# Mutating a minibinder against a Marinomonas HMA domain-containing protein

The target was an HMA domain-containing protein from Marinomonas.

Target sequence: MNLAFCHTVRLKFKQISSVDESLVMACLGQLEYVDRIHFESKKSIISFRYDASQLELDIVIDVLDALGIRLYRDSYWWRCKLAFVYYLERNIRSNARHVPHCCGKPPNGLRR

Starting binder sequence: SIEEQRRRLKRKFRRSRRRFRREVDGILATPLSPVERSFVQGYKDAAEKEYGVIERRIDTDPDFEEMSDLIDMLDEARRNIKIFVKQQNQ

Co-folded model of the target and the binder:
């Protein structure tokens, strides 16, 4: 993971109580480029850090959706926070593509 | 009280935005590569949009915790800019 492109996110979800927290942690823990996973069960919030140059947030959201945990976007303020998160992801990804490669290795992480 | 909570939120907002502008504009005033400048400017643009949303609503909106959370996210974005610049200078 390249720390310069890491993005810490705090997202609210619906139906979080329908799934065992240990299962959620195990599924998220299998994802490459994700770490520092934290569960705020009382607030229905999952926090984590991910390398936005290597992984799209939608991949993580899709994993949780497959477990029956749906992203909360019902309130104005949560939609604002989500828009900010996605904008930052796009900024990171755009700038990561313009960073020169100065070592002799092919860029293995570009299409994971 | 609600009025006391709003006053605390406004102080938090003003402190956050002032610090963001001071530190990020300070970084932009230094010699940066085109890639570094684009990255920092992109973060600033996104953050200032969100500060604008809070500013327009902070006097009337009852959702203090939501605005406070967004301010915390903006403070984290400021810290992420510093990490990025630091890593480019190693």
């Amino acid at each position: 993971m390249n720390l310069a492109f890491c993005h810490t996110v705090r997202l609210k979800f619906k139906q979080i109580s329908s799934v065992d927290e240990s299962l959620v942690m195990a599924c998220l823990g299998q994802l490459e480029y994700v770490d520092r996973i934290h569960f705020e069960s009382k607030k229905s919030i999952i926090s984590f850090r991910y390398d936005a140059s290597q992984l799209e947030l939608d991949i993580v959201i899709d994993v949780l959706d497959a477990l029956g945990i749906r992203l909360y976007r019902d309130s104005y303020w949560w939609r604002c926070k989500l828009a900010f998160v996605y904008y930052l992801e796009r900024n990171i990804r755009s700038n990561a593509r313009h960073v020169p490669h100065c070592c002799g290795k092919p860029p293995n992480g570009l299409r994971r | 009280s609600i009025e006391e909570q709003r006053r605390r939120l406004k102080r938090k907002f003003r402190r956050s935005r002032r610090r963001f502008r001071r530190e990020v504009d300070g970084i932009l005033a230094t010699p940066l590569s085109p890639v570094e400048r684009s990255f920092v400017q992109g973060y600033k643009d996104a953050a200032e949009k969100e500060y604008g949303v809070i500013e327009r609503r902070i006097d009337t909106d009852p959702d203090f915790e939501e605005m406070s959370d967004l301010i915390d996210m903006l403070d984290e974005a400021r810290r992420n800019i510093k990490i990025f610049v630091k890593q480019q200078n190693q």

All structures and changes in binding described here were predicted by a computational model, and none was measured.

## The faces of helices 2 and 3

The first variant, A to D at position 46 of the binder, ranked far worse than the starting design, our initial baseline. The alanine, on helix 2, had rested against target F84 and Y87, and with aspartate the binder could not be placed reliably. Burying a carboxylate against aromatic rings was probably too costly.

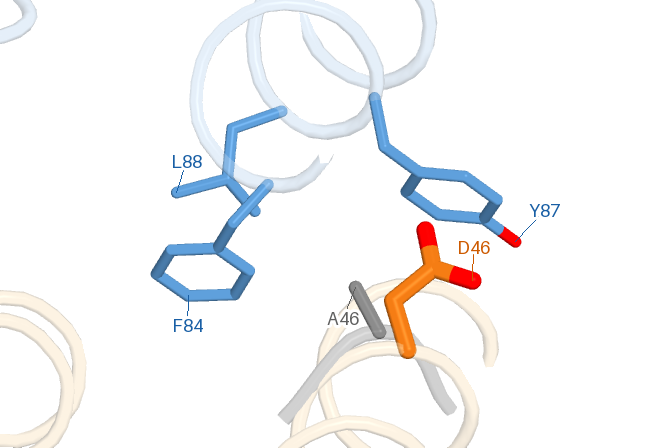
A to D at position 46, overlaid on the earlier pose, with the old side chain in gray, the new one in orange, and target F84, Y87 and L88 in blue. Dashes in these pictures mark polar contacts in a single prediction; the text counts only contacts that most of the models share.

With Q to F at position 88, on helix 3, predicted affinity fell. Neither side chain made a lasting contact with the target. Elsewhere, binder F39 lost a backbone hydrogen bond to target N95 and binder Y43 lost contact with target I92, so the cost may have been indirect.

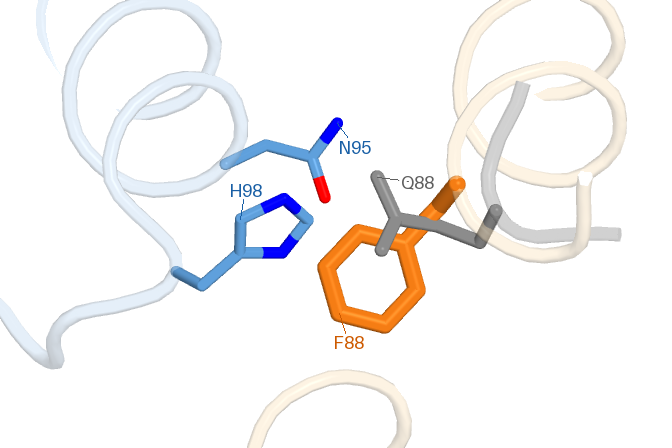
Q to F at position 88, with the old binder overlaid on the new pose and target N95 and H98 shown.

L to K at position 70 was predicted to be strongly deleterious. This helix 3 leucine had lain against target W77 and K81, whereas the lysine variant gave no dependable complex. The mutation likely both spoiled a hydrophobic contact and brought a positive charge up against the target's own lysine.

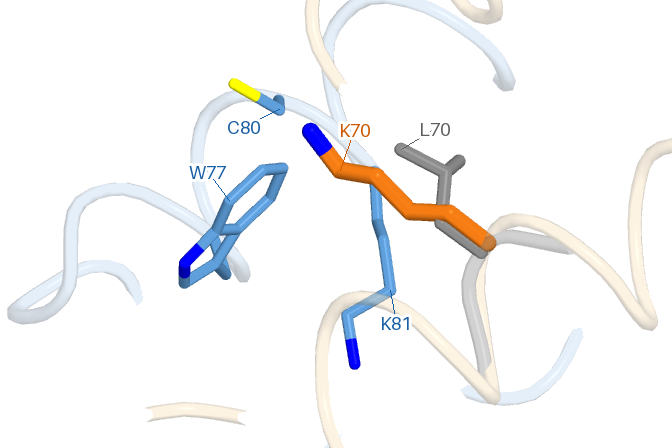
L to K at position 70, overlaid on the earlier pose, beside target W77, C80 and K81.

E to I at position 66, also on helix 3, was expected to enhance affinity, and this variant became the baseline. The glutamate had touched target W77, hydrogen-bonded to W78 and formed a salt bridge with K81. Isoleucine packed against all three, suggesting that the indole rings and the lysine's aliphatic stem were better served by a well-fitting nonpolar group. Binder E65 also gained a salt bridge to target R10, and binder Y43 a hydrogen bond to target H7, although some other contacts were lost.

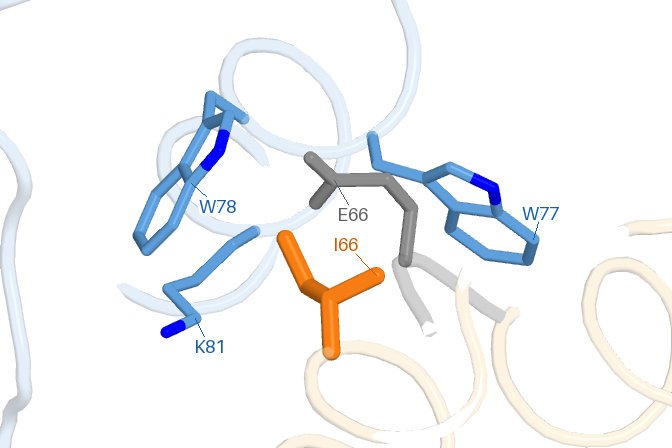
E to I at position 66, with target W77, W78 and K81.

The next variant combined M to F at position 73 with I to V at position 83, and was predicted to be neutral, leaving the baseline in place. On helix 3, the methionine had contacted target K81 and F84, while phenylalanine reached H7, F84, V85 and L88. Valine kept the isoleucine's contacts with target L3 and A4. The ring's wider reach brought the pair no net gain, and binder Y43 lost its hydrogen bond to target H7.

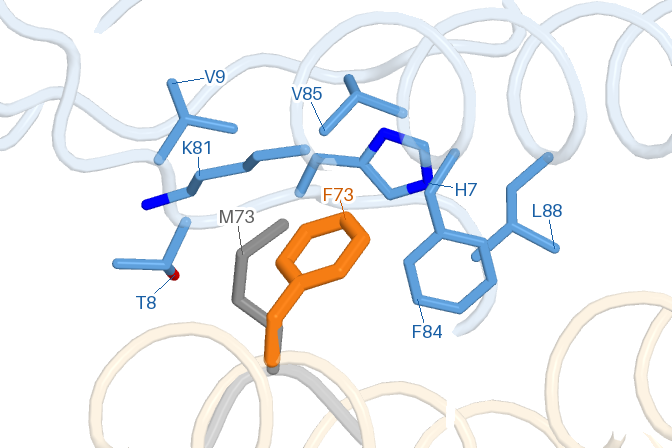
M to F at position 73, among target residues including H7, K81, F84, V85 and L88.

## Helix 2 and the adjoining loop

G to L at position 42 ranked worse. The glycine had only grazed target Y87 and N91. Leucine settled against N91, and the hydrogen bond from binder Y43 to target H7 disappeared. A bulky hydrocarbon may have gained little beside a polar amide while disturbing its neighbour.

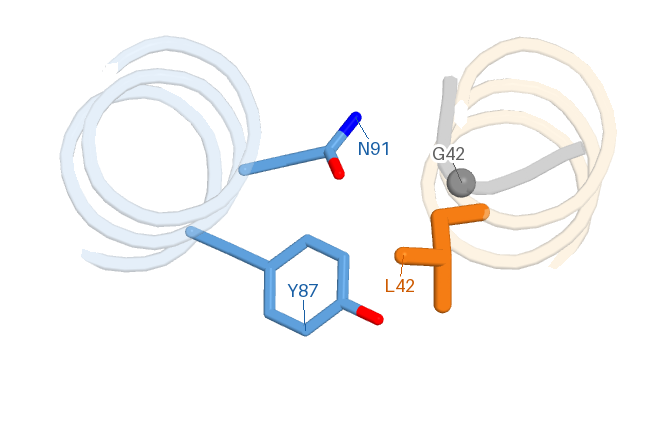
G to L at position 42, next to target Y87 and N91.

Predicted affinity hardly moved with R to M at position 57, which was not kept. Arginine had lain against target Y76 and W77 and hydrogen-bonded to Y76; methionine retained only W77. Nearby, binder I54 lost contact with that tryptophan and binder D61 switched to a backbone hydrogen bond with it. The arginine's hold on Y76 therefore seemed dispensable.

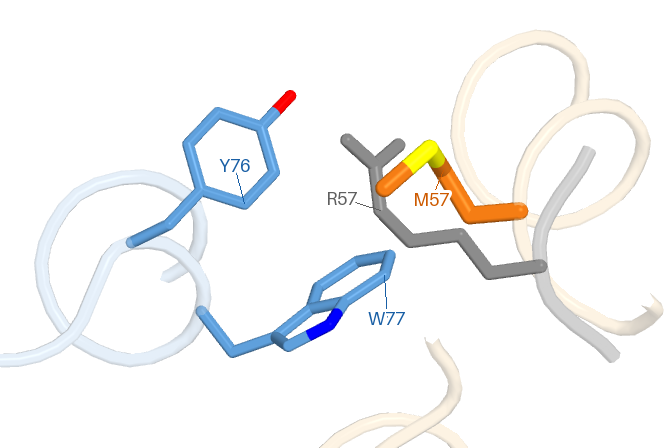
R to M at position 57, with target Y76 and W77.

S to N at position 38 ranked level with the baseline and was set aside. Serine had brushed target N91 and N95, and asparagine was just as loosely associated with N91 and S94. Exchanging small polar groups at the rim apparently mattered little.

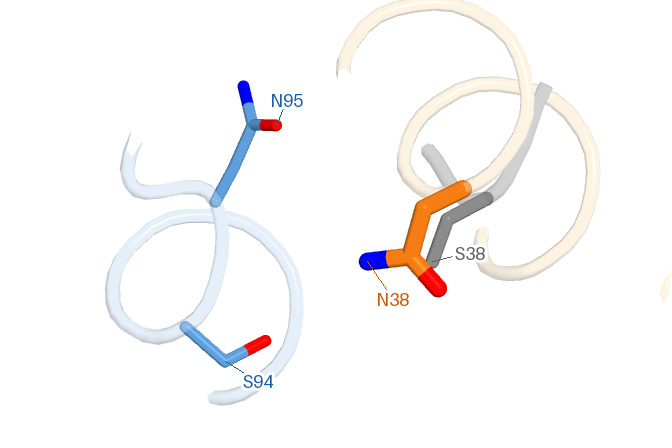
S to N at position 38, near target S94 and N95.

In the loop between helices 2 and 3, P to F at position 62 was predicted to be neutral, so the baseline stood. Neither residue engaged the target consistently. Around target W77, binder D61 gained a backbone hydrogen bond while binder I54 and D63 lost contact, with no evident net effect.

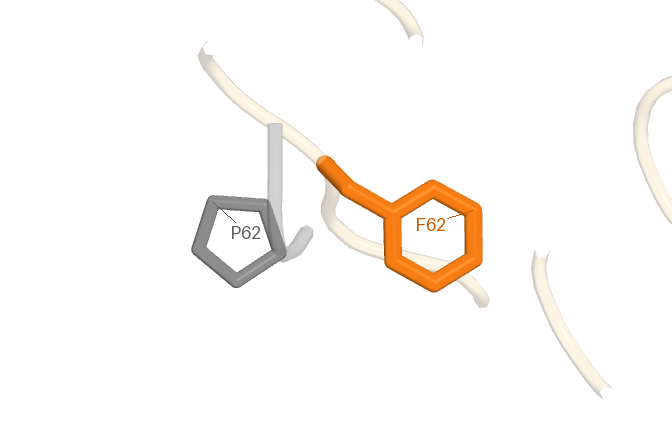
P to F at position 62, with the old binder overlaid on the new pose and no target residue near enough to draw.

Together, F to S at position 39 and A to Y at position 47 left predicted affinity about the same and were not carried forward. The phenylalanine had nestled against target F5, I92 and N95, whereas serine only skimmed N95 and H98. At position 47, alanine had scarcely reached target F84, but tyrosine leaned on L88 and N91. The binder shifted on the target, and one ring's new contacts may have offset the loss of the other.

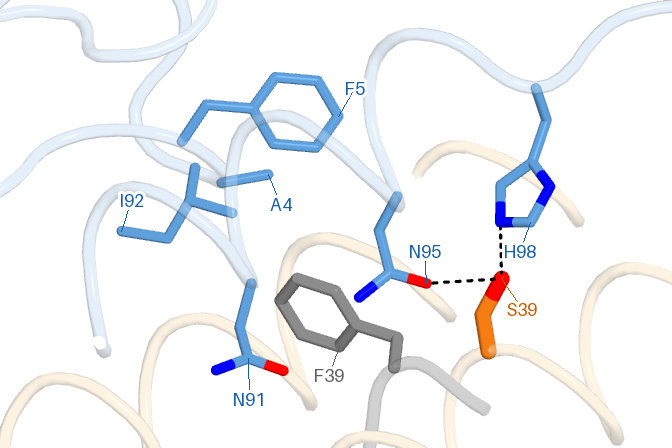
F to S at position 39, with target residues including F5, I92, N95 and H98.

## The surface from target Y76 to I92

A to F at position 46 was expected to reduce affinity. Phenylalanine kept the alanine's contacts with target F84 and Y87 and added L88, but helix 2 lost interactions on both sides: binder F39 and Y43 gave up hydrogen bonds to target N91 and H7, respectively, and binder V53 left target Y76. Taken with the aspartate result, this suggested a close approach suited to a small, uncharged residue.

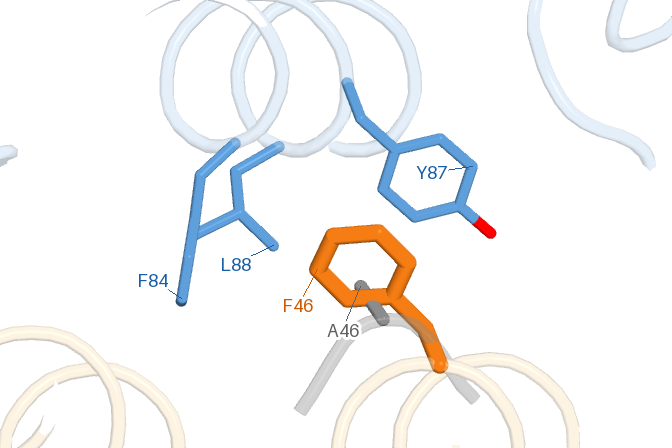
A to F at position 46, against target F84, Y87 and L88.

A variant carrying Y to G at position 43 and L to A at position 74 ranked far worse. The tyrosine had hydrogen-bonded to target H7 and covered L88, N91 and I92, while the leucine had met target F84. No trustworthy binding mode emerged without them. Both mutations removed hydrophobic bulk, and glycine can also destabilize a helix, but their shares of the loss could not be separated.

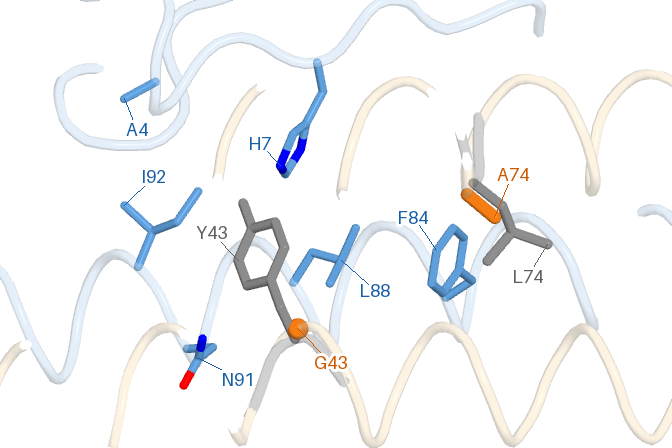
Y to G at position 43 and L to A at position 74, overlaid on the earlier pose, with target residues including H7, F84, L88 and I92.

Predicted affinity fell sharply with L to W at position 70 plus M to Y at position 73. Tryptophan added target C80 to the leucine's contacts with W77 and K81. Tyrosine kept target F84 and exchanged K81 for V85 and L88. Meanwhile, binder E65 lost its salt bridge to target R10, and binder Y43 and E76 lost contact with target N91 and H7, respectively. Two large rings may have crowded this face of helix 3.

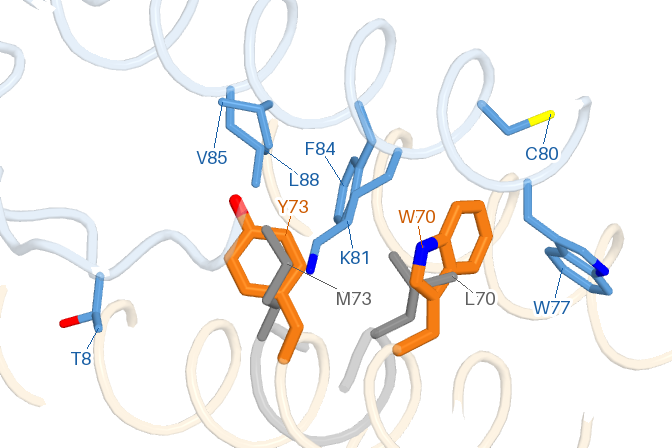
L to W at position 70 and M to Y at position 73, with target residues including W77, C80, K81, F84, V85 and L88.

V to W at position 53, on helix 2, was expected to give a much weaker binder. Both side chains contacted target Y76, W77 and C80, so the extra bulk found no new partner. Binder I54 came away from target W77, and binder E65 ended up near the similarly charged target E40. The indole was probably too large for the space.

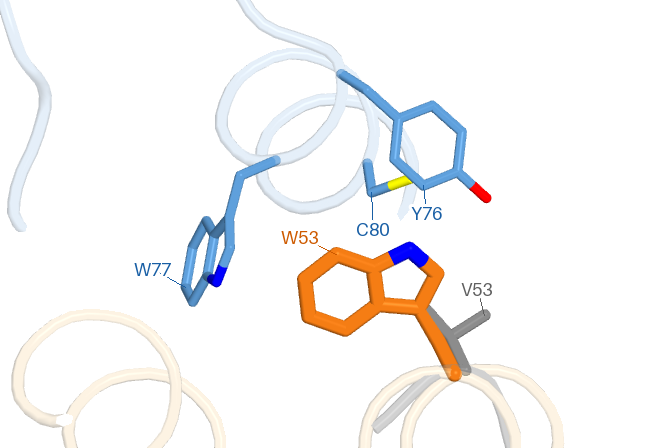
V to W at position 53, beside target Y76, W77 and C80.

L to Y at position 70 was predicted to be deleterious. Tyrosine preserved the contacts with target W77 and K81, added C80, and hydrogen-bonded to the backbone of C80 and K81. Yet binder I54 again lost target W77, and binder E65 again approached target E40. The new bonds apparently did not repay the cost of fitting a larger, more polar residue where leucine had sat.

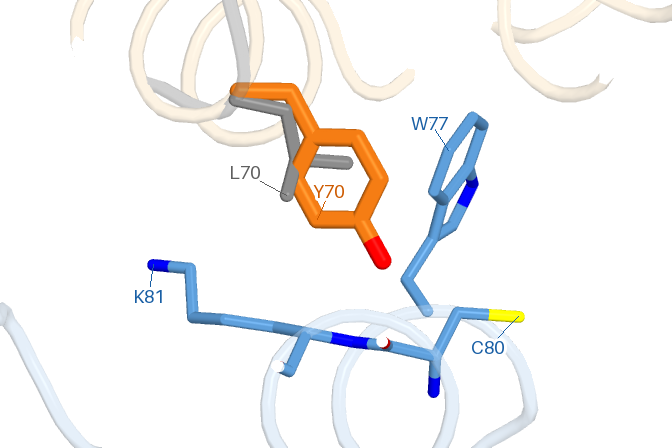
L to Y at position 70, with target W77, C80 and K81.

## Around target Y87, L88 and the tryptophan pair

S to D at position 38 with D to N at position 45 ranked about even with the baseline, and neither was kept. Aspartate, like serine, made only glancing contact with target N91 and N95, while position 45 lost its faint touch on target Y87. Both helix 2 sites were probably too peripheral for the relocated charge to matter.

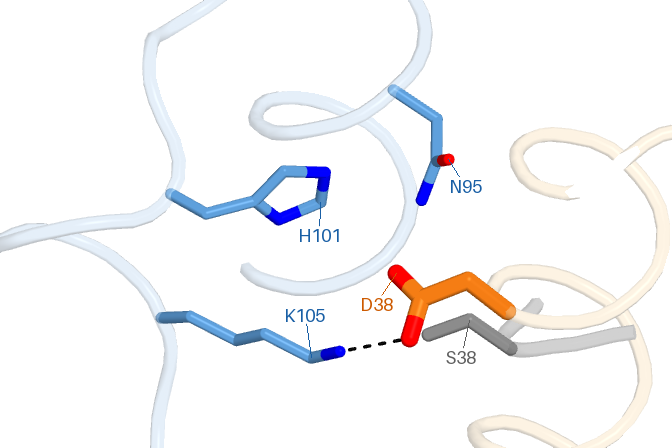
S to D at position 38, near target N95, H101 and K105.

Pairing D to F at position 45 with I to L at position 66 was expected to reduce affinity greatly. Phenylalanine rested on target Y87, which the aspartate had hardly reached. Leucine kept target W77 and W78 but lost the isoleucine's contact with K81. These modest changes did not explain so large a drop, and neither mutation was tested alone.

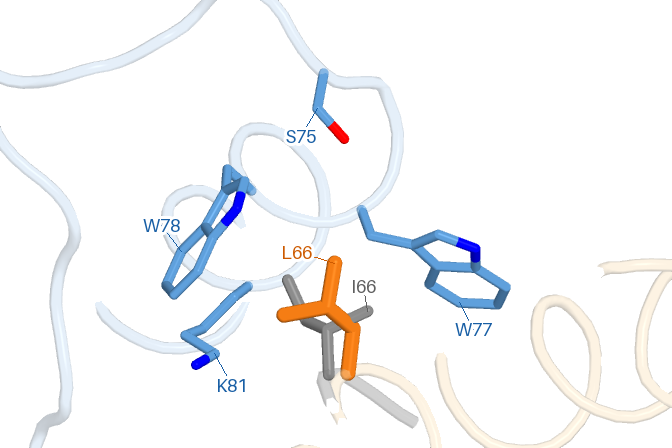
I to L at position 66, with target S75, W77, W78 and K81.

With Y to M at position 43 and P to F at position 62, predicted affinity rose, and both mutations entered the baseline. Methionine retained only target L88, giving up the tyrosine's hydrogen bond to H7 and its contacts with N91 and I92. Position 62 still had no stable target partner, though binder D63 gained a hydrogen bond to target W77 and binder A46 lost target F84. Because the loop mutation alone had been neutral on the same baseline, the gain likely depended on the methionine, alone or in combination. Its flexible chain may have fitted target L88 more easily, but the contacts offered no clear explanation.

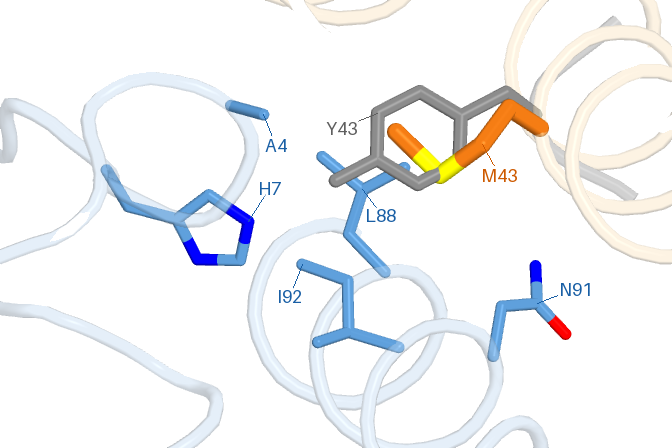
Y to M at position 43, with target A4, H7, L88, N91 and I92.

V to P at position 53 ranked far worse than this new baseline. Valine had sat against target Y76, W77 and C80, and proline held none of them. Binder D61 and D63 also lost their hydrogen bonds to target W77. Proline lacks a backbone amide hydrogen, so it plausibly distorted helix 2 and displaced the following loop.

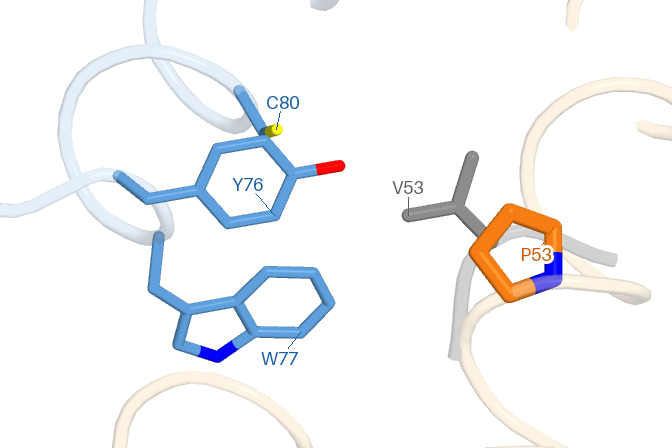
V to P at position 53, beside target Y76, W77 and C80.

## The interface as a whole

The best design carried Y to M at position 43, P to F at position 62 and E to I at position 66. It was expected to be a stronger binder than the starting design, and its interface was modelled with confidence.

Final binder sequence: SIEEQRRRLKRKFRRSRRRFRREVDGILATPLSPVERSFVQGMKDAAEKEYGVIERRIDTDFDFEIMSDLIDMLDEARRNIKIFVKQQNQ

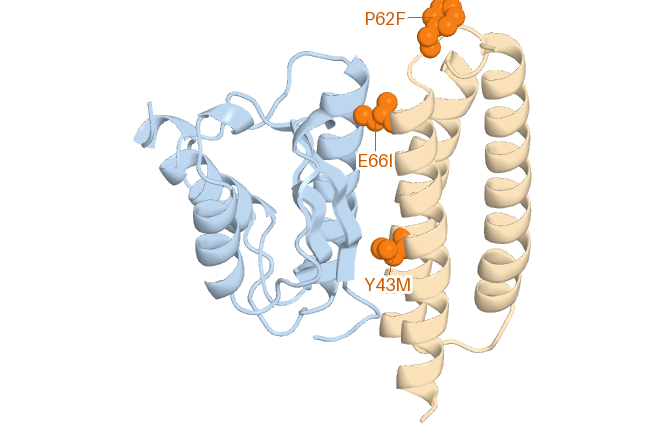
The whole final complex, with the target in pale blue, the binder in pale orange, and side chains that differ from the start as orange spheres.

The predictions favored aliphatic side chains of modest size along the target's aromatic-rich helical surface. Around target Y76, W77, W78, C80 and K81, that meant valine at binder position 53, isoleucine at 66 and leucine at 70. Further along, they favored a small alanine at 46 against target Y87 and, alongside the loop mutation, methionine at 43 against target L88. Binder M73 and L74 covered target F84, and binder F39 met target F5 and I92.

Polar contacts bordered this core in the model, although they were not mutated directly. Binder D61 and D63 hydrogen-bonded to target W77, while acidic binder E65 and D69 paired with basic target R10, K43 and K81. Binder positions 38, 57 and 62 tolerated the substitutions tried.

The predictions disfavored aspartate at 46, lysine at 70, proline at 53, aromatic rings at any of those three sites, and trimming 43 and 74 together. Extra contacts or hydrogen bonds were no guarantee of higher predicted affinity. What the models of this target favored was nonpolar side chains sized to the space available.